Reading a minibinder's interface with a thioredoxin-like protein

The starting design is a helical minibinder of 75 residues, set against a strand and a helix of its target, a thioredoxin-like fold domain-containing protein from Chitinophagaceae.

Starting design: QNYPYTVDELVNLFAKHVESEEGIKVMLALHADMILEHFSEEQIKELIRKLAKEFGMDEKEMAKIVYSILKKAAQ

Target: MSFAELDWQMTKEKKYVVVYIRSKHCTYCLMQEAQLRKNSHLKLRLERDFYFVEGKAEEDSVIVFDHTAYGNPDPQNPRQVNDFVTVYGKDKEGMVGYPLWLYFDKNYRLLLRFYGLMPPENILKILDRISAVSGEQ

The binder's residues 17 to 20, at the end of its first helix and in the following loop, run along the target strand spanning Leu111 to Phe114. Its second helix meets that strand and the target helix bearing Ile126, Arg129, Ile130 and Val133. Every structure and verdict here is computed, and none is measured in a laboratory. Each round makes swaps in the working design, the best so far, and is compared with it.

Round 1. The binder's His17 hydrogen-bonds to the backbone of target Arg113 and rests on Phe114, while its Leu30 lies against target Lys125, Ile126 and Arg129. What follows from swapping histidine 17 to tyrosine and leucine 30 to glutamine?

Prediction: The pair ranks far worse, with no reliable placement on the target. A larger ring may crowd the strand, and glutamine may weaken a nonpolar contact, but their effects cannot be separated.

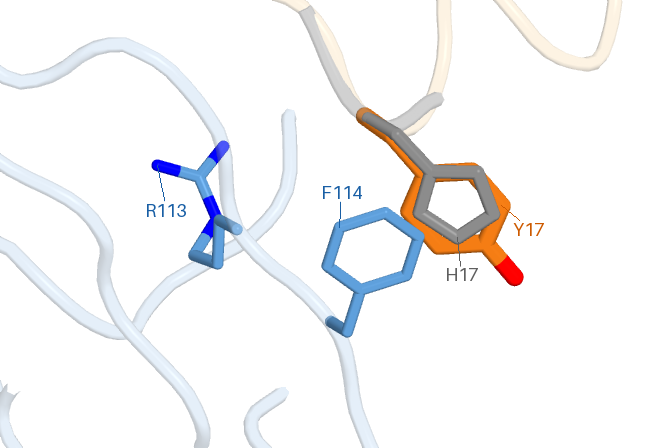
Histidine 17 to tyrosine, overlaid on the earlier pose near target Arg113 and Phe114, with the old side chain gray, the new one orange and target residues blue. Dashes in these pictures mark polar contacts in a single prediction; only those that persist from model to model count as bonds in the text.

Round 2. The binder's loop residue Ser20 leans on target Leu111. How does serine 20 to leucine fare?

Prediction: It ranks worse, and the binding pose becomes uncertain. Although leucine could offer a greasy partner to Leu111, this spot may suit a small, polar residue.

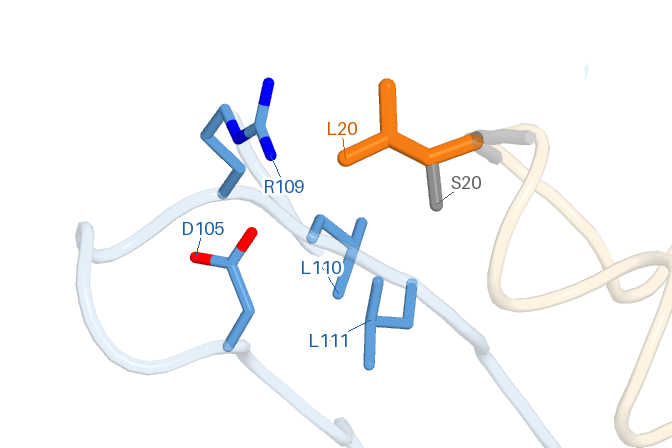
Serine 20 to leucine, with target Asp105, Arg109, Leu110 and Leu111.

Round 3. In the same binder loop, Val18 sits against target Leu112. What does valine 18 to alanine do?

Prediction: The swap is helpful and enters the working design. Ala18 only grazes target Leu111 and Leu112, so added contact does not explain the gain. Removing valine's branches perhaps lets the loop settle more easily.

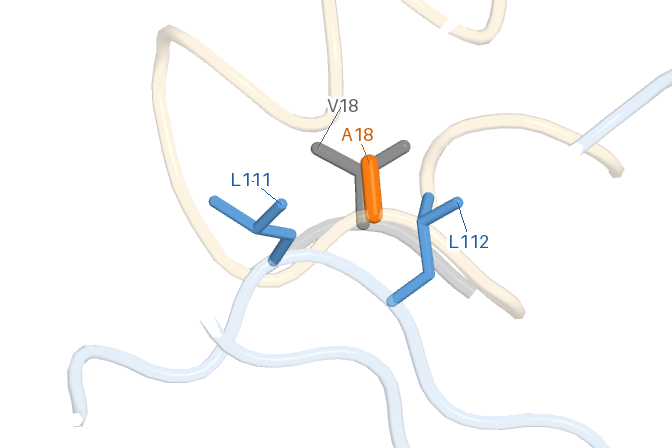
Valine 18 to alanine, beside target Leu111 and Leu112.

Round 4. The binder's Glu19 touches target Leu110 and Arg113, forms a salt bridge with that arginine, and hydrogen-bonds backbone to backbone with Leu111. What about glutamate 19 to leucine?

Prediction: This ranks better and is carried forward. Leu19 keeps the backbone bond and lies across target Leu110, Leu111, Leu112 and Arg113. Broader nonpolar packing seems to outweigh the lost salt bridge, which can be worth little when exposed to water.

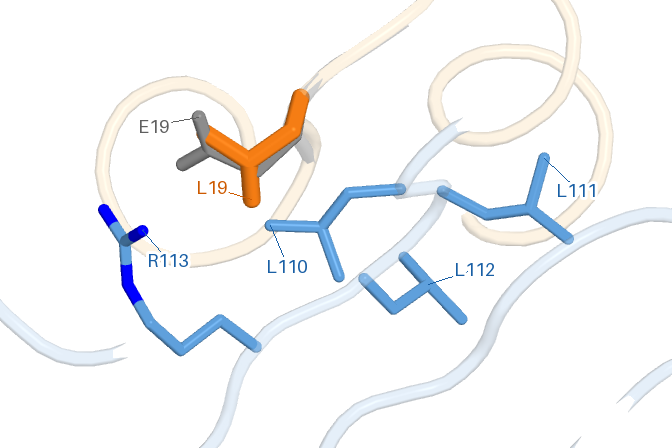
Glutamate 19 to leucine, along target Leu110 through Arg113.

Round 5. The binder's Ala18 brushes target Leu111 and Leu112. How does the design respond to alanine 18 to isoleucine?

Prediction: It ranks far worse, and no dependable complex emerges. Together with valine ranking below alanine, this suggests little room for a branched side chain.

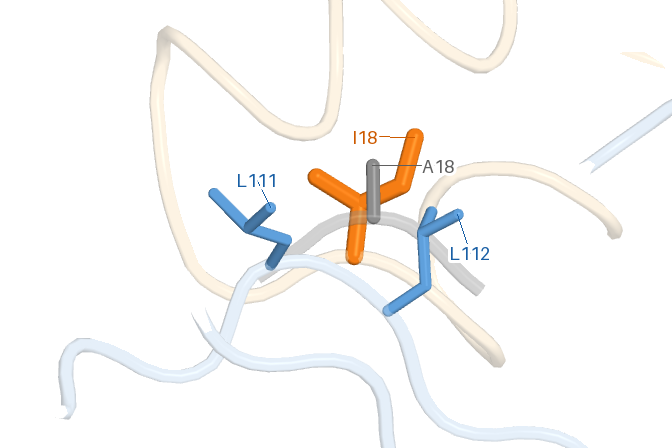
Alanine 18 to isoleucine, beside target Leu111 and Leu112.

Round 6. In the binder's second helix, Val26 nestles among target Leu112, Arg129, Ile130 and Val133, and Met27 touches Leu112. What comes of valine 26 to glutamate with methionine 27 to tyrosine?

Prediction: The combination is very harmful, leaving the binder's placement in doubt. Burying a charge among nonpolar groups is probably costly, even near an arginine, though the tyrosine could also be responsible.

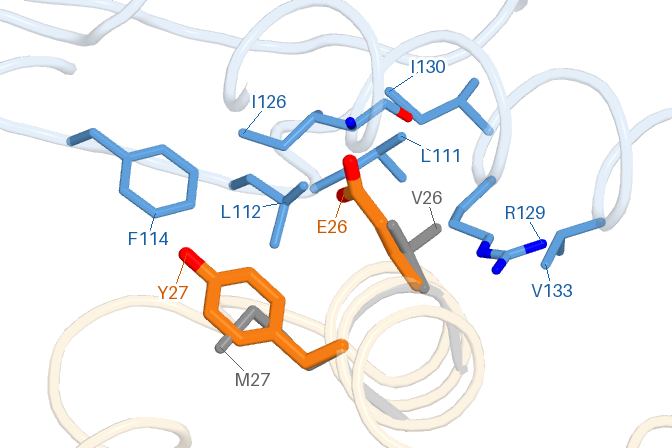
Valine 26 to glutamate and methionine 27 to tyrosine, overlaid on the earlier pose near target Leu112, Arg129, Ile130 and Val133.

Round 7. Lys25, also in the binder's second helix, rests on target Val133. Where does lysine 25 to histidine rank?

Prediction: It ranks worse. His25 still meets Val133, and binder Ser20 picks up contact with target Leu111, so the contacts do not explain the decline. Lysine's greater tendency to form helices may matter.

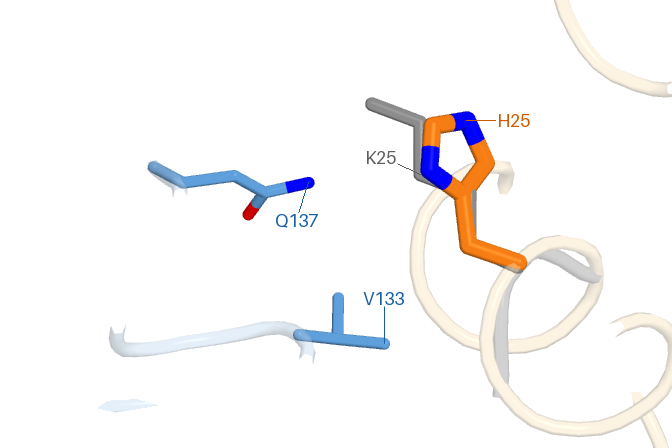
Lysine 25 to histidine, near target Val133 and Gln137.

Round 8. The binder's His17 still bonds to the backbone of target Arg113 and touches Phe114. What is the effect of histidine 17 to phenylalanine alone?

Prediction: The swap is very harmful, and no convincing pose remains. Phenylalanine is larger and lacks histidine's hydrogen-bonding nitrogens, so it may fit poorly against the strand's backbone. The tyrosine in round 1 may have had a similar problem with size.

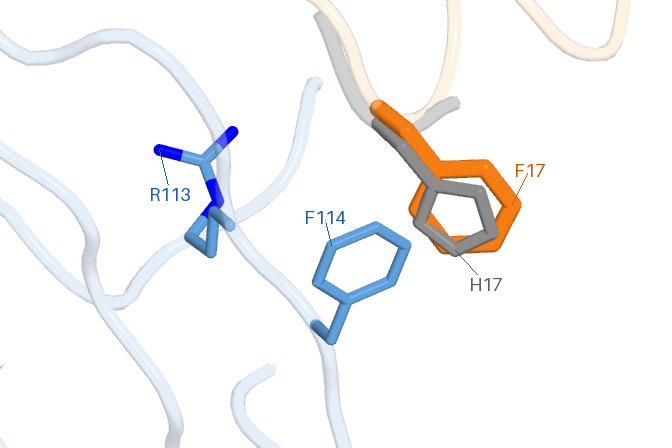
Histidine 17 to phenylalanine, by target Arg113 and Phe114.

Round 9. Glu22, in the binder's second helix, touches and hydrogen-bonds to target Tyr16, while lying near the like charge of Asp105. How does glutamate 22 to tyrosine turn out?

Prediction: The variant ranks far worse and cannot be placed with confidence. Any relief from charge repulsion is probably outweighed by the ring's bulk or the loss of glutamate's bond to Tyr16.

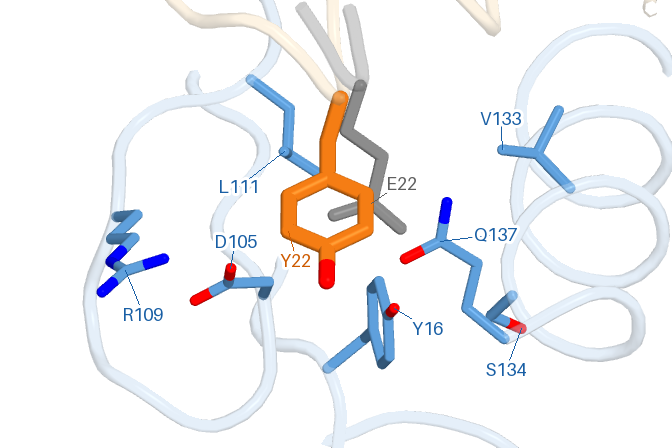
Glutamate 22 to tyrosine, among target residues including Tyr16, Asp105, Leu111 and Val133.

Round 10. The binder's Val26 sits between target Leu112 and the target helix, and its Ala29 lies against target Arg129. What happens with valine 26 to leucine and alanine 29 to tryptophan?

Prediction: Together they rank far worse, with no trustworthy pose. Both add volume and may push the helices apart, but neither can be singled out.

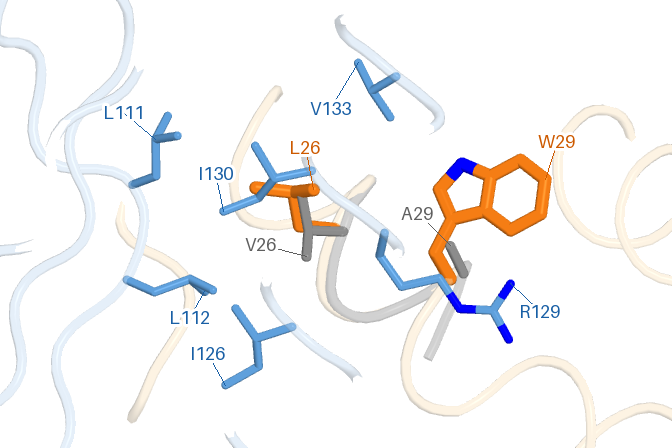
Valine 26 to leucine and alanine 29 to tryptophan, facing target Leu112, Ile126, Arg129, Ile130 and Val133.

Round 11. Gly23, in the binder's second helix, makes only glancing contact with target Leu111 and Leu112. What results from glycine 23 to aspartate?

Prediction: This is very harmful, and the docking becomes uncertain. Glycine probably allows a close approach, whereas aspartate would press a charged side chain toward the leucines.

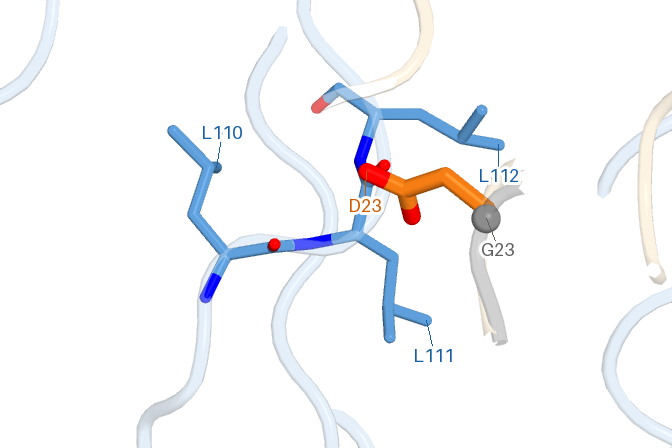
Glycine 23 to aspartate, overlaid on the earlier pose near target Leu110, Leu111 and Leu112.

Round 12. The binder's Val26 contacts target Leu112, Arg129, Ile130 and Val133. How does valine 26 to alanine compare?

Prediction: It ranks far worse, without a well-defined complex. Alanine likely leaves this nonpolar hollow underfilled. Because the swap comes alone, it shows that valine itself matters to the predicted fit.

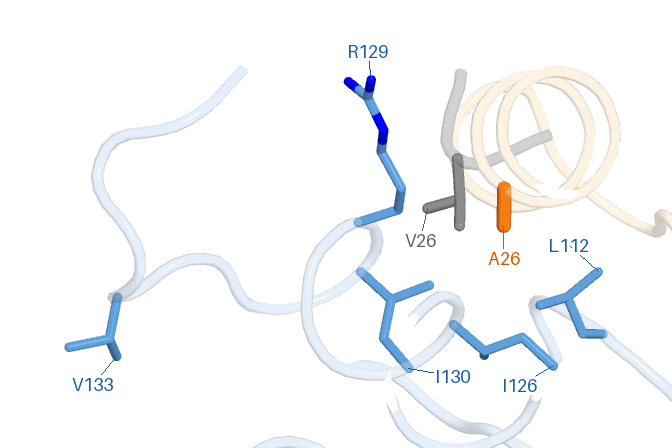
Valine 26 to alanine, facing target Leu112, Ile126, Arg129, Ile130 and Val133.

Round 13. The binder's Leu19 spans target Leu110 through Arg113, and its Gly23 skims Leu111 and Leu112. What do leucine 19 to phenylalanine and glycine 23 to asparagine do together?

Prediction: They are very harmful, and the pose is unresolved. Asparagine resembles aspartate in size, so crowding at position 23 is plausible even without a charge. Phenylalanine's own effect remains unknown.

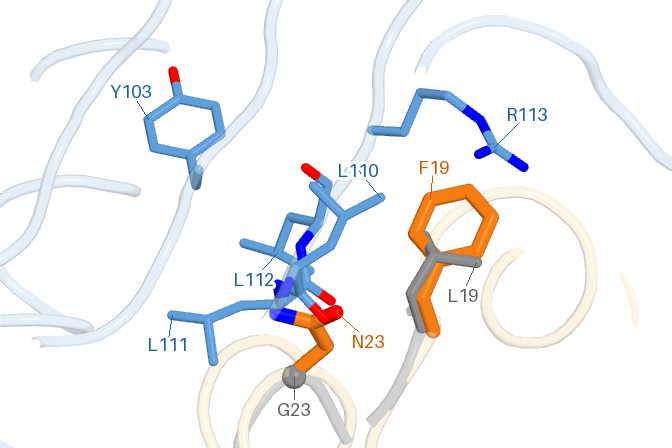
Leucine 19 to phenylalanine and glycine 23 to asparagine, overlaid on the earlier pose near target Tyr103 and Leu110 through Arg113.

Round 14. The binder's His17 engages target Arg113 and Phe114, while its loop residue Phe39 has no lasting target contact. What follows from histidine 17 to asparagine with phenylalanine 39 to tryptophan?

Prediction: The pair ranks better, and both swaps join the working design. Asn17 preserves the hydrogen bonds to Arg113's backbone and the contact with Phe114, and Trp39 makes no regular contact. A compact amide may suit the strand, or tryptophan may steady the binder's fold, but the unchanged contacts cannot assign the credit.

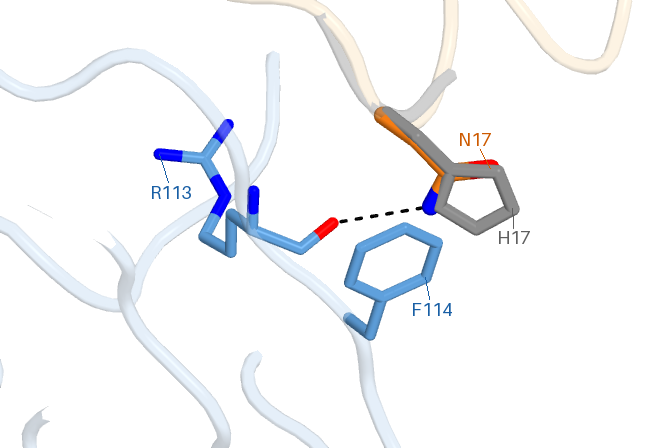
Histidine 17 to asparagine, by target Arg113 and Phe114.

Round 15. The binder's Gly23 lies near target Leu111 and Leu112, and Lys72, in its fourth helix, forms a salt bridge with target Glu136. What about glycine 23 to aspartate with lysine 72 to glutamate?

Prediction: The design ranks far worse and has no credible pose. Aspartate alone did as much in round 11, so any cost of facing Glu136 with another negative charge is hidden.

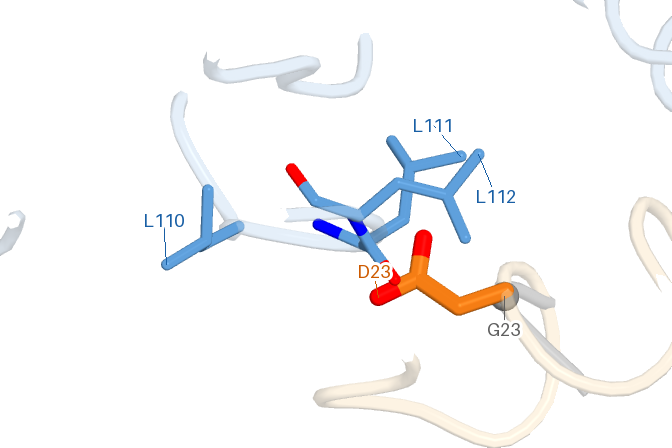
Glycine 23 to aspartate, overlaid on the earlier pose near target Leu110, Leu111 and Leu112.

Round 16. Asp33, in the binder's second helix, has no consistent contact with the target. What does aspartate 33 to glutamate bring?

Prediction: The swap is harmless, ranking about the same, and is not adopted. Glu33 also stays clear of the target, so a slightly longer side chain of the same charge probably changes little.

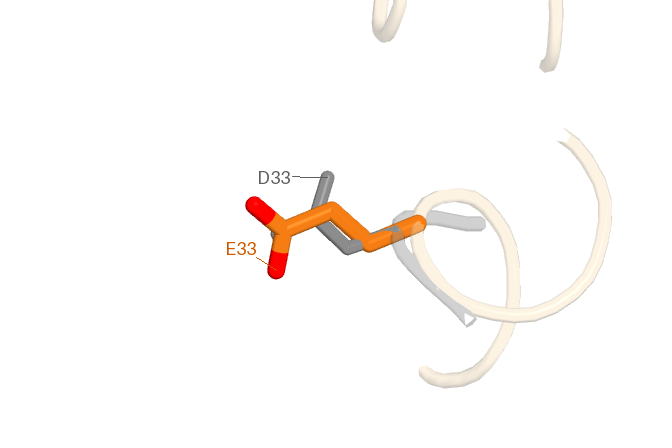
Aspartate 33 to glutamate, with no target residue near enough to draw.

Round 17. The binder's Ala18 lightly touches target Leu111 and Leu112. How does alanine 18 to glycine fare?

Prediction: It ranks far worse, and the binder's position becomes unclear. Glycine may leave the loop too flexible or remove a small but useful contact. Of the residues tried here, alanine seems to balance size and restraint best.

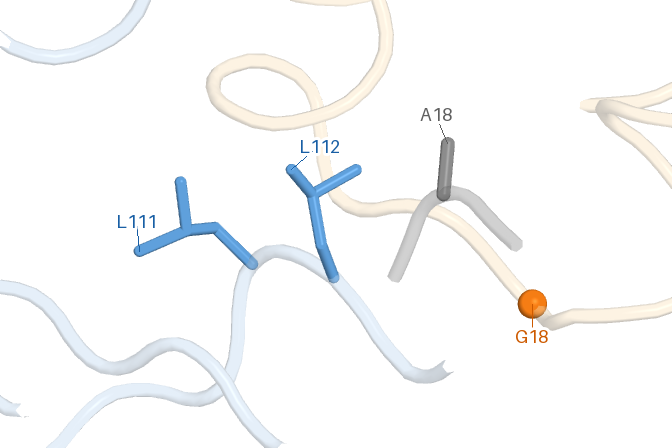
Alanine 18 to glycine, overlaid on the earlier pose near target Leu111 and Leu112.

Round 18. The binder's Asn17 bonds to the backbone of target Arg113 and rests on Phe114. What comes of asparagine 17 to phenylalanine?

Prediction: The swap is very harmful, with no secure pose. This echoes round 8, now with Trp39 present, and again suggests that a bulky nonpolar ring fits this position poorly.

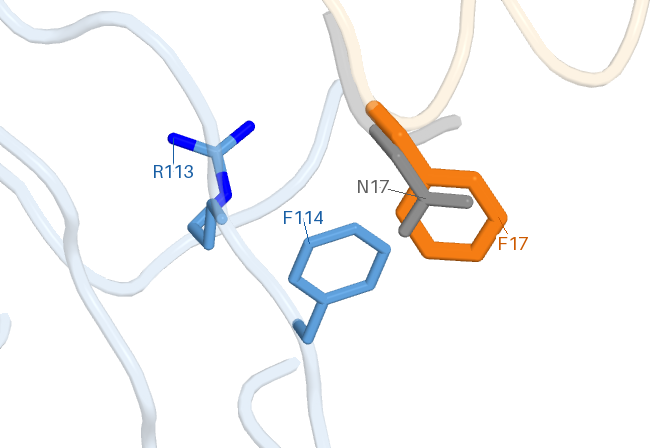
Asparagine 17 to phenylalanine, by target Arg113 and Phe114.

The best design overall comes from round 14 and differs from the start at Asn17, Ala18, Leu19 and Trp39. It ranks far better than the starting design, and its interface is predicted with confidence.

Final design: QNYPYTVDELVNLFAKNALSEEGIKVMLALHADMILEHWSEEQIKELIRKLAKEFGMDEKEMAKIVYSILKKAAQ

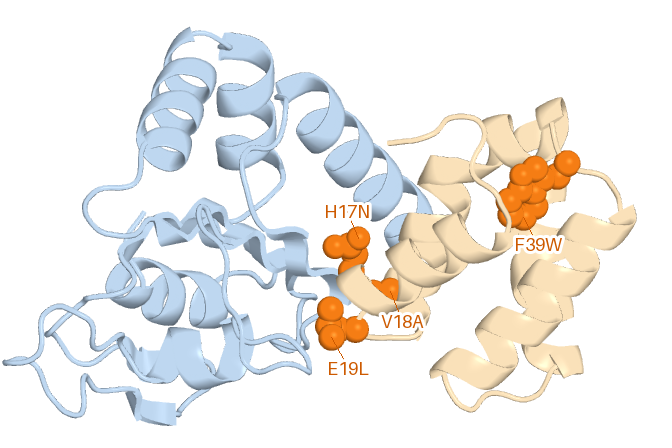
The whole final complex, with the target pale blue, the binder pale orange and side chains that differ from the start as orange spheres.

Along the target strand, the predictions favor a binder that hydrogen-bonds to the backbone of Leu111 and Arg113. Binder position 17 suits a modest polar side chain, asparagine or histidine, rather than a large ring. Position 18 does best with alanine, position 19 prefers leucine to glutamate despite the nearby arginine, and position 20 prefers serine to leucine.

In the binder's second helix, they favor valine at 26 to fill the hollow formed by target Leu112, Arg129, Ile130 and Val133. They also favor glycine at 23 for close approach, glutamate at 22 to bond with target Tyr16, and lysine over histidine at 25. Binder Met27, Ala29 and Leu30 add packing, while binder Glu54 and Lys72 form salt bridges with target Lys92 and Glu136, though none of these is tested alone. The changes to avoid are bulky rings at 17 and 22, isoleucine or glycine at 18, aspartate at 23 and shrinking the valine at 26.